# Reshaping a nanobody against ribosomal protein uL23

Our target was uL23, a protein of the large ribosomal subunit, from Phycisphaeraceae. The site lay where the start of its chain, the end of a later helix and the C-terminal tail came together.

The target sequence, which may cover only one domain: MLDATQIIKRPIITEKTTWEAGSRNRYAFEIHKDATKPQVAASIAKLYGVRVESVATMNRKGEAKRNRYGTTTTPTVKRAIVQLHAEDSIDLY

The starting binder, a 114-residue nanobody: QVQLVESGGGLVQVGGSLRLSCVVSGSIISRYAMGWYRQAPGKRREMVADIYPKGQTDYAGSVKGRFTISRDNAKKTSYLQMNNVKPEDTGVYYCRLFQNNYYWGQGTQVTVSS

Predicted starting complex, target first:
Amino acid sequence: MLDATQIIKRPIITEKTTWEAGSRNRYAFEIHKDATKPQVAASIAKLYGVRVESVATMNRKGEAKRNRYGTTTTPTVKRAIVQLHAEDSIDLY
Amino acid sequence: QVQLVESGGGLVQVGGSLRLSCVVSGSIISRYAMGWYRQAPGKRREMVADIYPKGQTDYAGSVKGRFTISRDNAKKTSYLQMNNVKPEDTGVYYCRLFQNNYYWGQGTQVTVSS
């Protein structure tokens, strides 16, 4: 059984995601590969004590990499974009 | 800067009790989840207990019913009450704060002796 700290692996902090958090109340997270939108919403609500309005998830397919023995593929990275209720925020800074 | 300082570790007899404390500076801990993790020699660091901003708790199966996580937001402190300790509970115990990053304390050693 995955708890909230296993479903939400880490916040994704870049110039773009920082702007979206401040401007749009949207937050980006790396999530467990098997996490579903309801699991992400529940996990964020639990971890930060906030109300989640919506979740979008995306899989970043593995990147093919060459070596002298052939091609290998990096692991798929799953991300979530989480929209919070207007009255809530997460202080990530 | 966020800092976590664990204390309360030491030597405890099998079946005994010990209470660990984690004092946090530089954060409003009431807003975030906190956890206790442990690492036995030769093993990976593992989750022991988590406590969430609204008071829910989660425990590893191996400690459920024996350990209790709690916090005092006014004192910026998380506690781990360890009861009926077993030899497998021996290890370094780390406090964790789930804010914008994975903040860890330095750890406190717990040694369970027979």

All the structures and binding changes here were computed from modelled interfaces, and none was measured. Numbering ran sequentially along each chain, without an antibody scheme.

At the start, the binder's CDR1 met target L47, Y48 and D91, its CDR2 lay mainly along target residues 46 to 49, and its CDR3 reached target T5, K9, R10 and L92. Every substitution was made in the binder, and each mutant was compared with the baseline, the best design up to that point.

## 1. Y32D, D50G and D58L

This mutant, altered in CDR1 and CDR2, came out behind in the prediction. Binder Y32 had rested against target Y48 and hydrogen-bonded to the backbone of D91. Both aspartates had sat near target D3, so removing them might have eased repulsion, but binder D58 had also formed a salt bridge with target K46. The mutant could not be placed reliably, and no single substitution could be blamed.

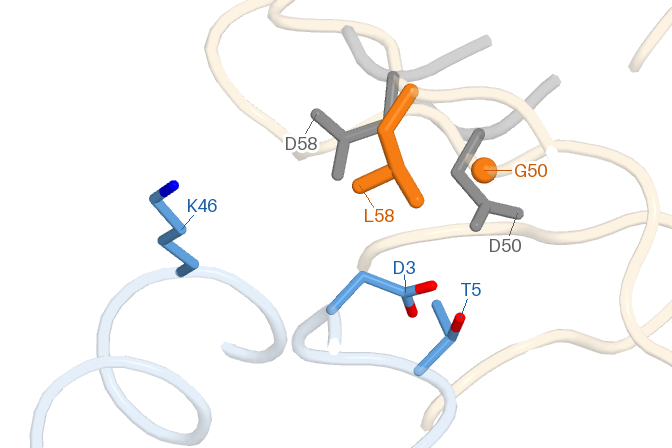
D58L and D50G near target D3, T5 and K46, with old side chains in gray, new ones in orange and target residues in blue. Throughout, dashed lines are the polar contacts of just the one model drawn; the text follows the consensus of the predictions, so the two can differ.

## 2. R31L, P53T and N100V

With one substitution in each CDR, predicted affinity was lower. Binder R31 had paired with target D91, P53 had leaned on target L47 and Y48, and N100 had hydrogen-bonded to the backbone of target L92. Leucine and valine side chains could not supply those polar interactions, although the uncertain pose left the cause open.

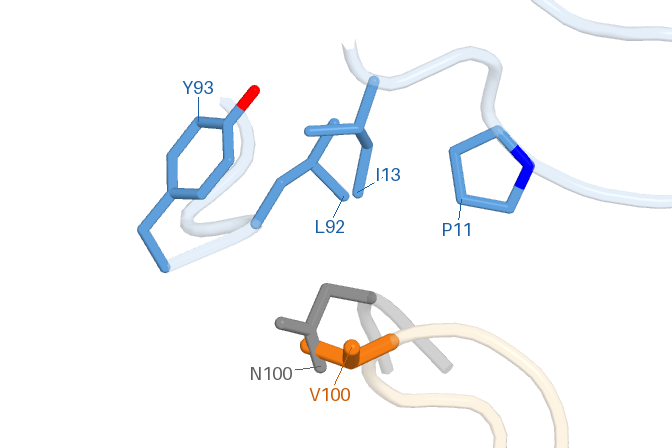
N100V, with the mutant laid onto the earlier design's pose, near target P11, I13, L92 and Y93.

## 3. Q99K

Q99K, in CDR3, was predicted to be advantageous. The glutamine had only grazed target Y48, D91 and L92. The lysine hydrogen-bonded to the backbone of target Y93, while its own backbone bonded to target Y48. A longer, positively charged side chain plausibly suited the acidic tail. Binder R31 also gained a backbone partner in target S89, while binder Y52 left target A4. This mutant became the baseline.

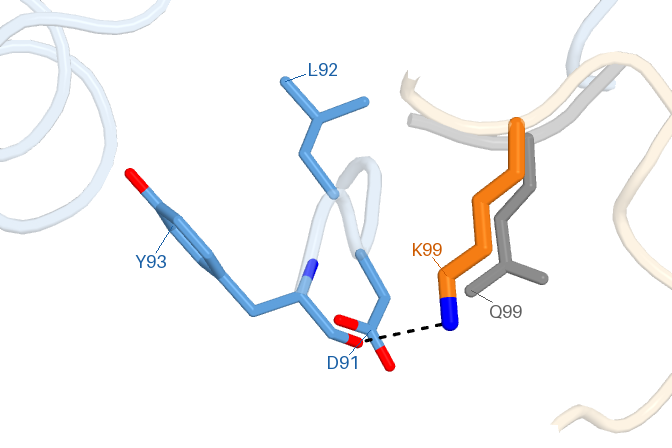
Q99K beside target D91, L92 and Y93.

## 4. I28D, F98L and N101G

Together, these substitutions were predicted to be damaging. In CDR3, binder F98 had spread across target I8, R10, P11, L47 and Y48, whereas leucine reached only L47 and Y48. Position 28, in CDR1, made no lasting contact either way, and G101 just brushed target P11. Binder A33 lost its backbone hydrogen bond with target L47, and binder Y32 left target Y48. Reduced packing may have mattered, but we kept the baseline without knowing which substitution was responsible.

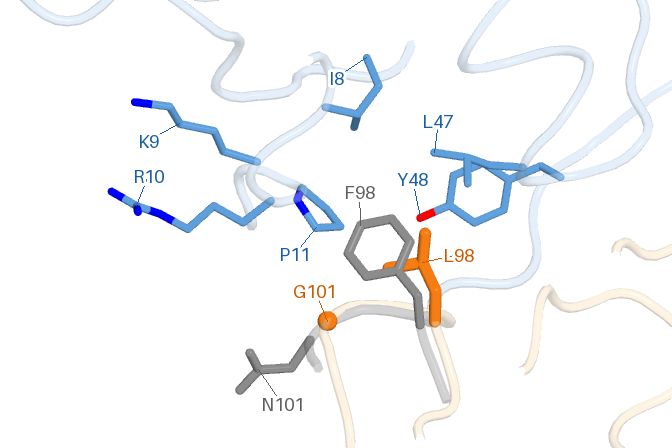
F98L and N101G with target I8, K9, R10, P11, L47 and Y48.

## 5. I28D, A33S and F98L

This combination came out about level in the prediction, so the baseline stayed. L98 again covered less surface than phenylalanine, and D28 remained away from the target. In CDR1, S33 kept alanine's backbone hydrogen bond with target L47 and also nestled against that residue. Binder Y32 gained contact with target D91, and binder Y102 with target T5, perhaps offsetting the smaller leucine and binder Q56's departure from target K46.

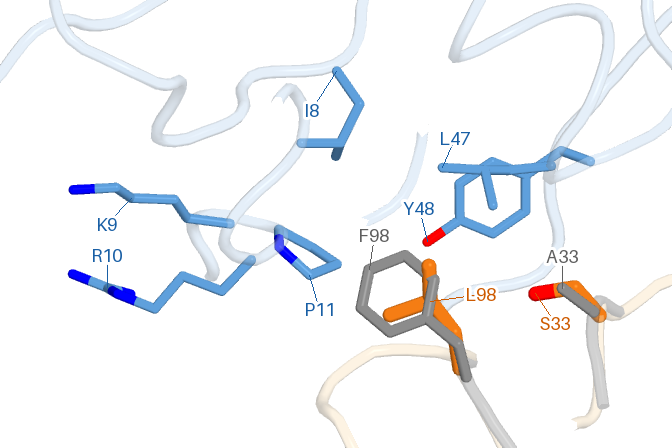
F98L and A33S with target I8 to P11, L47 and Y48.

## 6. F98L

On its own, F98L lowered predicted affinity and was set aside. Of the broad patch the ring had covered, leucine retained only target L47, and binder A33 lost its backbone bond to that residue. With these neighbours, the smaller side chain apparently left the space underfilled.

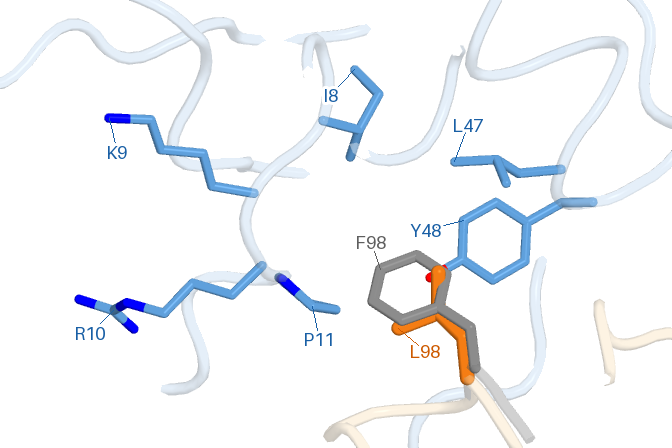
F98L alone, near target I8 to P11, L47 and Y48.

## 7. Y52F

Y52F, in CDR2, was predicted to be tolerated, with no real gain to carry forward. Phenylalanine lay against target K46 and L47 just as tyrosine had, although binder R31 lost its bond to target S89. In this pose, the hydroxyl seemed dispensable.

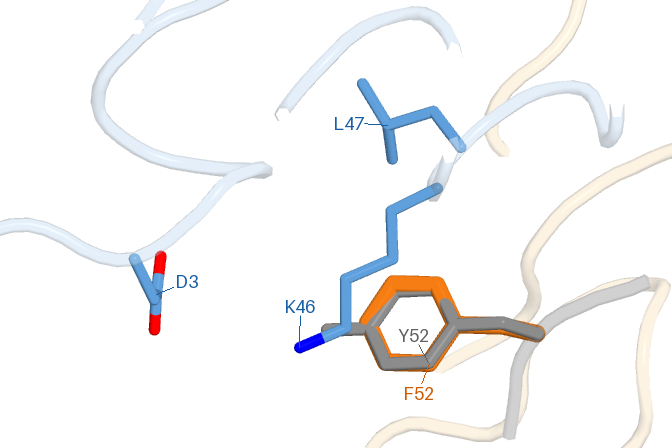
Y52F beside target D3, K46 and L47.

## 8. I28D

Predicted affinity was essentially unchanged by I28D, and the baseline stood. Neither side chain engaged the target steadily, which probably explained why so different a residue was accepted. Elsewhere, binder R31 traded its bond to target S89 for a salt bridge with D91, and binder A33 lost its backbone bond with target L47.

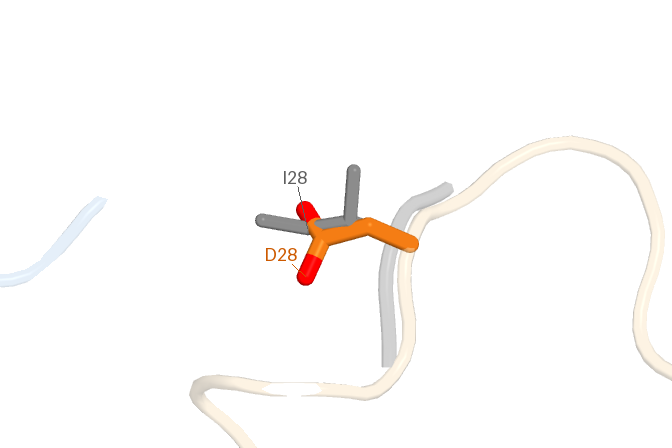
I28D, with no target residue close enough to be drawn.

## 9. Y52Q

Y52Q fell far behind in the prediction. Tyrosine had lain against target K46 and L47, but with glutamine no dependable binding arrangement emerged. Since phenylalanine had been tolerated, the likely requirement was a broad aromatic face, which a flexible amide could not offer.

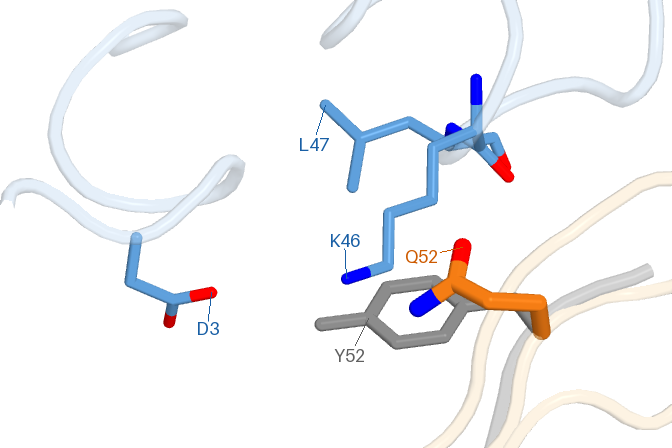
Y52Q, with the mutant laid onto the earlier design's pose, near target D3, K46 and L47.

## 10. P53T

The prediction placed P53T behind the baseline. This CDR2 proline had fitted against target L47, Y48 and G49, while threonine kept only Y48. Neighbouring binder K54 also left target G49, and a new hydrogen bond from binder D50 to target T5 did not make up the difference. Proline's rigid ring may have shaped the loop around the helix end.

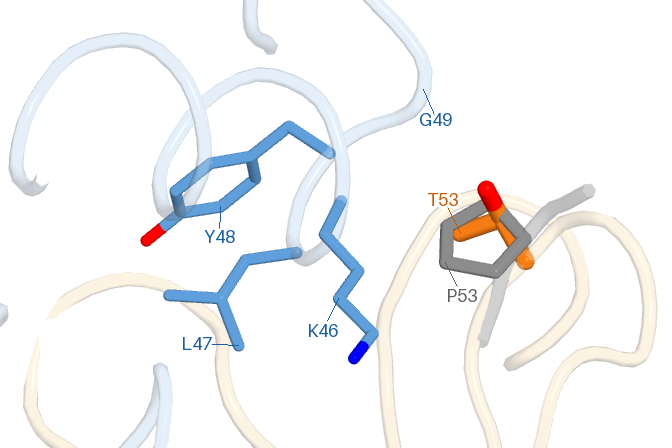
P53T against target K46, L47, Y48 and G49.

## 11. D50T, Y52T and F98N

Predicted affinity was much lower for this mutant, which found no trustworthy pose. D50T removed a negative charge near target D3, but the other substitutions replaced aromatic rings that had both contacted target L47 with small polar groups. Lost hydrophobic packing was a reasonable explanation, though the individual effects could not be separated.

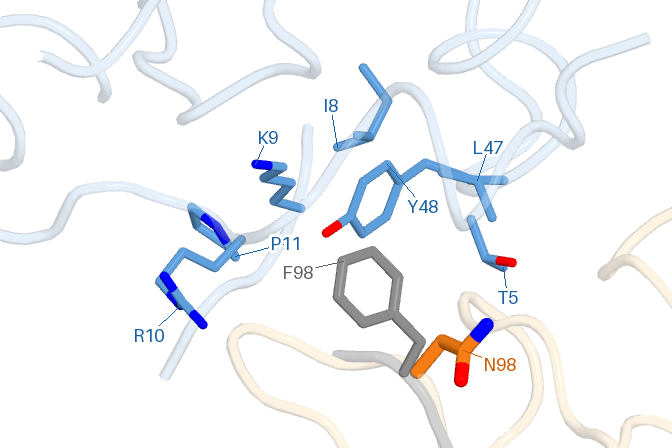
F98N, with the mutant laid onto the earlier design's pose, near target T5, I8 to P11, L47 and Y48.

## 12. A33S, F98L and N101G

These substitutions came out far ahead in the prediction and joined K99 in the new baseline. The binder shifted its pose. Where A33 had bonded to target L47 through its backbone, S33 used its side chain to reach the backbone of L47. L98 gave up the wider reach of phenylalanine and settled on target L47 and Y48, while G101 lightly touched target P11.

Binder R31 exchanged its bond to target S89 for a salt bridge with D91. Binder Y32 left target Y48 and lay against D91 instead of bonding to its backbone. F98L had been unfavorable alone, and had brought no gain with either partner when I28D was also present, so the three appeared to work cooperatively.

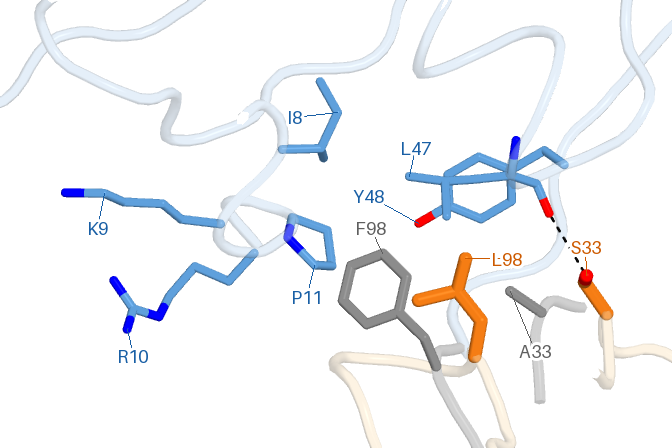
F98L and A33S near target I8, K9, R10, P11, L47 and Y48.

## 13. G101K

G101K, in CDR3, was predicted to be damaging and was not kept. Lysine skimmed target P11 much as glycine had, but the pose moved. Binder R31 lost its salt bridge with target D91, and binder Y32 returned to target Y48. Position 101 seemed to act through loop shape more than direct contact.

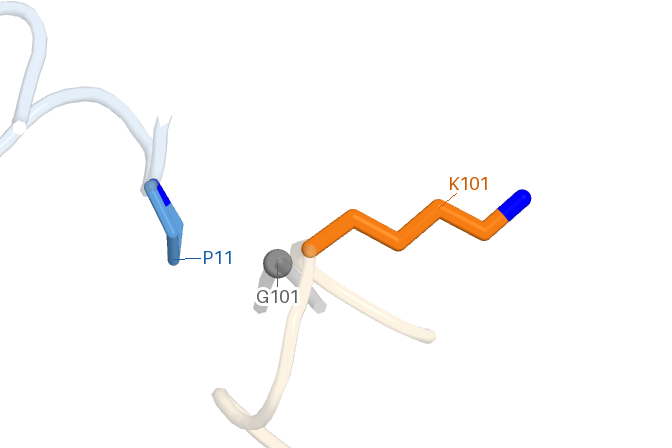
G101K next to target P11.

## 14. Y102W

Enlarging this CDR3 ring through Y102W sharply lowered predicted affinity. Tyrosine had fitted among target T5, I8, K9 and L47, hydrogen-bonding to the backbone of I8. Tryptophan retained the T5 contact and bonded to the backbone of K9 instead. The pose shifted, and binder Y37 left target T5. The bulkier ring, lacking a hydroxyl, probably could not occupy the same niche.

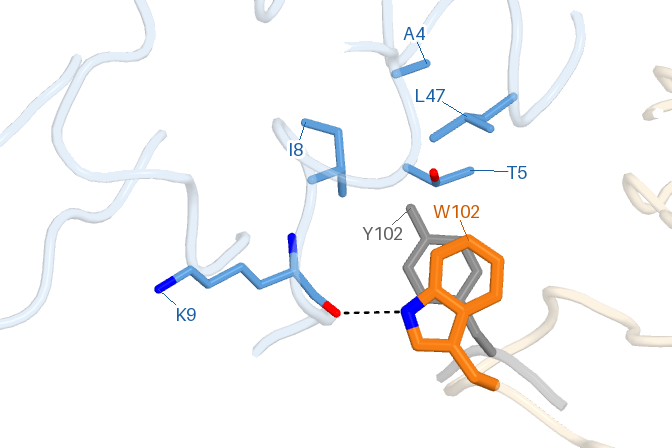
Y102W among target A4, T5, I8, K9 and L47.

## 15. G101N

Restoring the original asparagine through G101N put the mutant far behind in the prediction. The faint contact with target P11 vanished, the binder moved, and its R31 again lost the salt bridge with target D91. Both replacements for glycine had now disturbed the pose, suggesting that CDR3 needed glycine's backbone freedom or its lack of bulk.

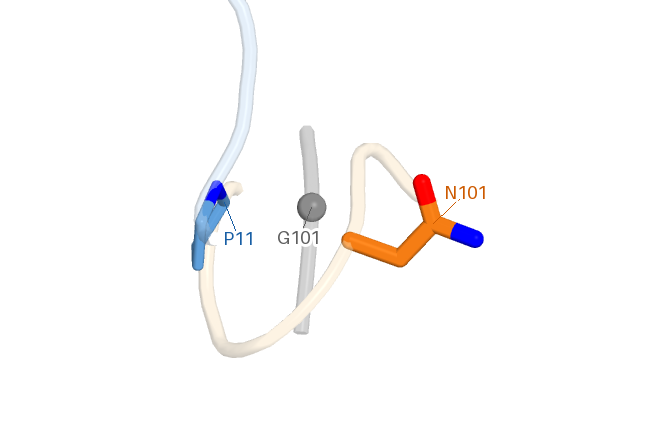
G101N near target P11.

## 16. S33P

The prediction rated S33P as severely damaging. Proline pressed against target L47 and Y48 but could not replace serine's hydrogen bond to the backbone of L47, and binder W104 lost contact with target T5. With neither a hydroxyl nor a backbone NH, proline had no donor to offer, which likely outweighed its added packing.

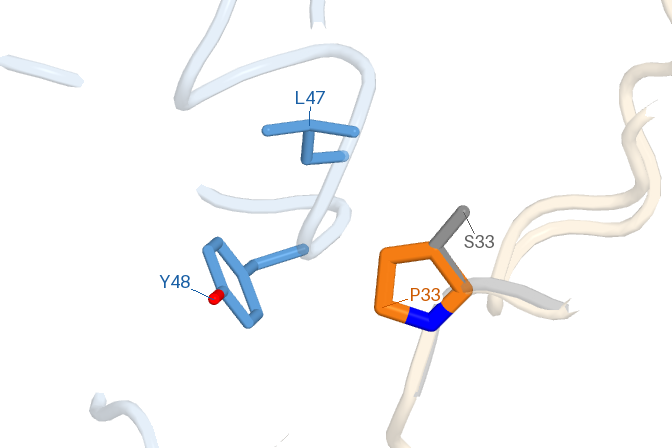
S33P, with the old binder laid onto the new pose, near target L47 and Y48.

## 17. L98F

The reversion L98F left predicted affinity far lower. Phenylalanine regained target I8, R10 and P11 in addition to L47 and Y48, but the pose shifted and binder R31 swapped its salt bridge with target D91 for the earlier bond to S89. The ring preferred alongside A33 and N101 was thus disfavored alongside S33 and G101. It apparently obstructed the newer arrangement, despite touching more of the target.

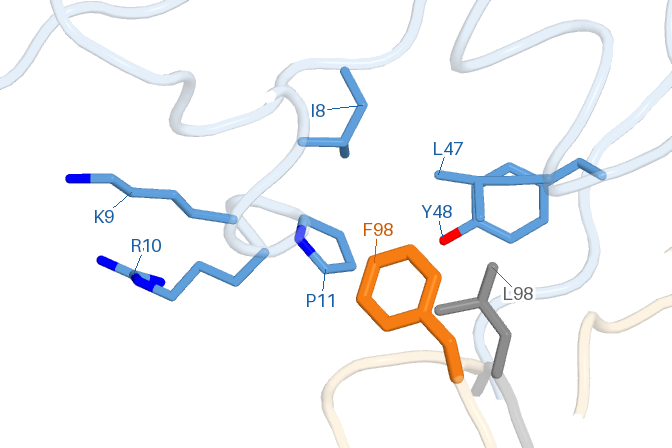
L98F with target I8 to P11, L47 and Y48.

## 18. Y52H

Y52H came out behind the baseline in the prediction. In this pose, tyrosine hydrogen-bonded to the backbone of target K46 and lay against Y48 and G49. Histidine did the same, so the contacts did not explain the loss. Its smaller, more polar ring may have covered that surface less well.

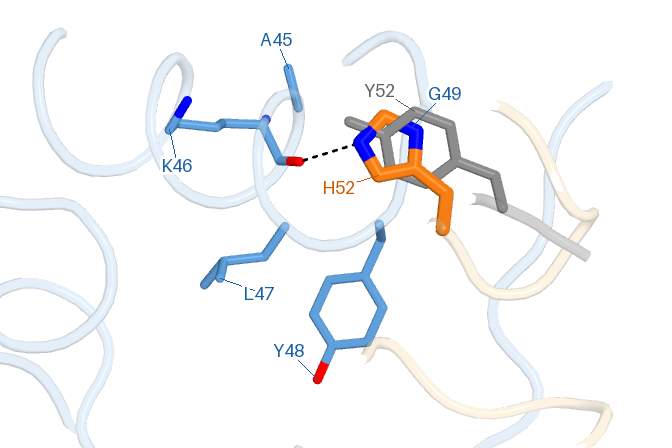
Y52H beside target A45, K46, L47, Y48 and G49.

## 19. Q56T

Q56T, in CDR2, was predicted to be strongly damaging. Glutamine had made only glancing contact with target G49, and threonine made no steady contact, a difference too small to explain the result. The pose also moved, costing binder S33 its bond to target L47 and binder Y32 its bond to target Y93. A branched side chain may have altered the loop's shape.

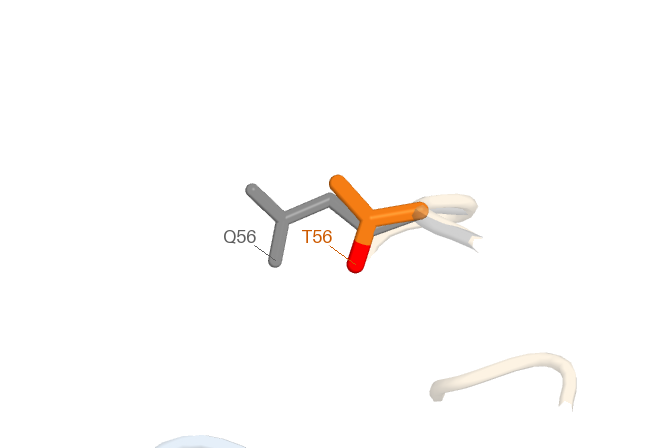
Q56T, with the old binder laid onto the new pose and no target residue close enough to be drawn.

## What the predictions favored

The best design overall was mutant 12, carrying A33S, F98L, Q99K and N101G. It came out far ahead of the start in the prediction, with moderate confidence in its modelled interface.

Its sequence: QVQLVESGGGLVQVGGSLRLSCVVSGSIISRYSMGWYRQAPGKRREMVADIYPKGQTDYAGSVKGRFTISRDNAKKTSYLQMNNVKPEDTGVYYCRLLKNGYYWGQGTQVTVSS

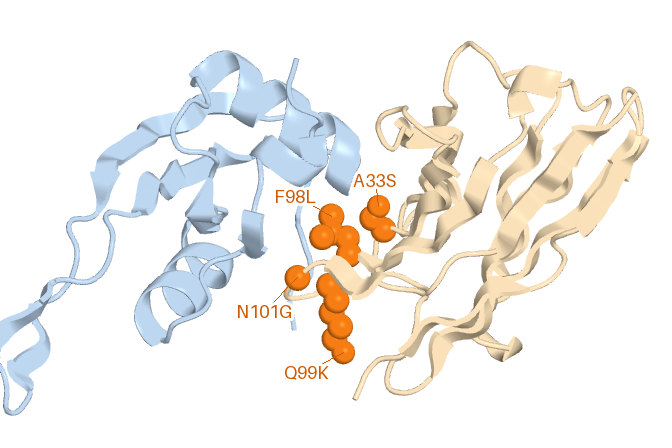
The whole final complex, with the target in pale blue, the binder in pale orange and side chains that differ from the start as orange spheres.

At the target's helix end, K46 to G49, the predictions favored hydrophobic cover combined with hydrogen bonds to the backbone. That meant a large aromatic ring at binder 52, a small donor such as serine at 33, and leucine at 98 when accompanied by S33 and G101. Target K46 also paired with binder D58 and lay against binder M47.

Along the target's N-terminal stretch, they favored tyrosine at binder 102, fitted among T5, I8 and K9. The binder's framework contributed too, with Y37 and W104 against target T5 and R44 bonded to the backbone of target M1, although these were never varied.

At the acidic tail, the favored pose had binder R31 paired with target D91, and both R31 and Y32 bonded to the backbone of target Y93. Lysine at binder 99 helped when introduced, though it was not among the final steady contacts.

The predictions also favored keeping the binder's P53, tested in the earlier pose, along with Q56 and G101, which mattered despite scant contact. They argued against small or polar replacements at 52, proline at 33, tryptophan at 102, and phenylalanine at 98 once its neighbours had changed. Above all, they favored side chains that fitted together in one pose over any single residue's wider reach.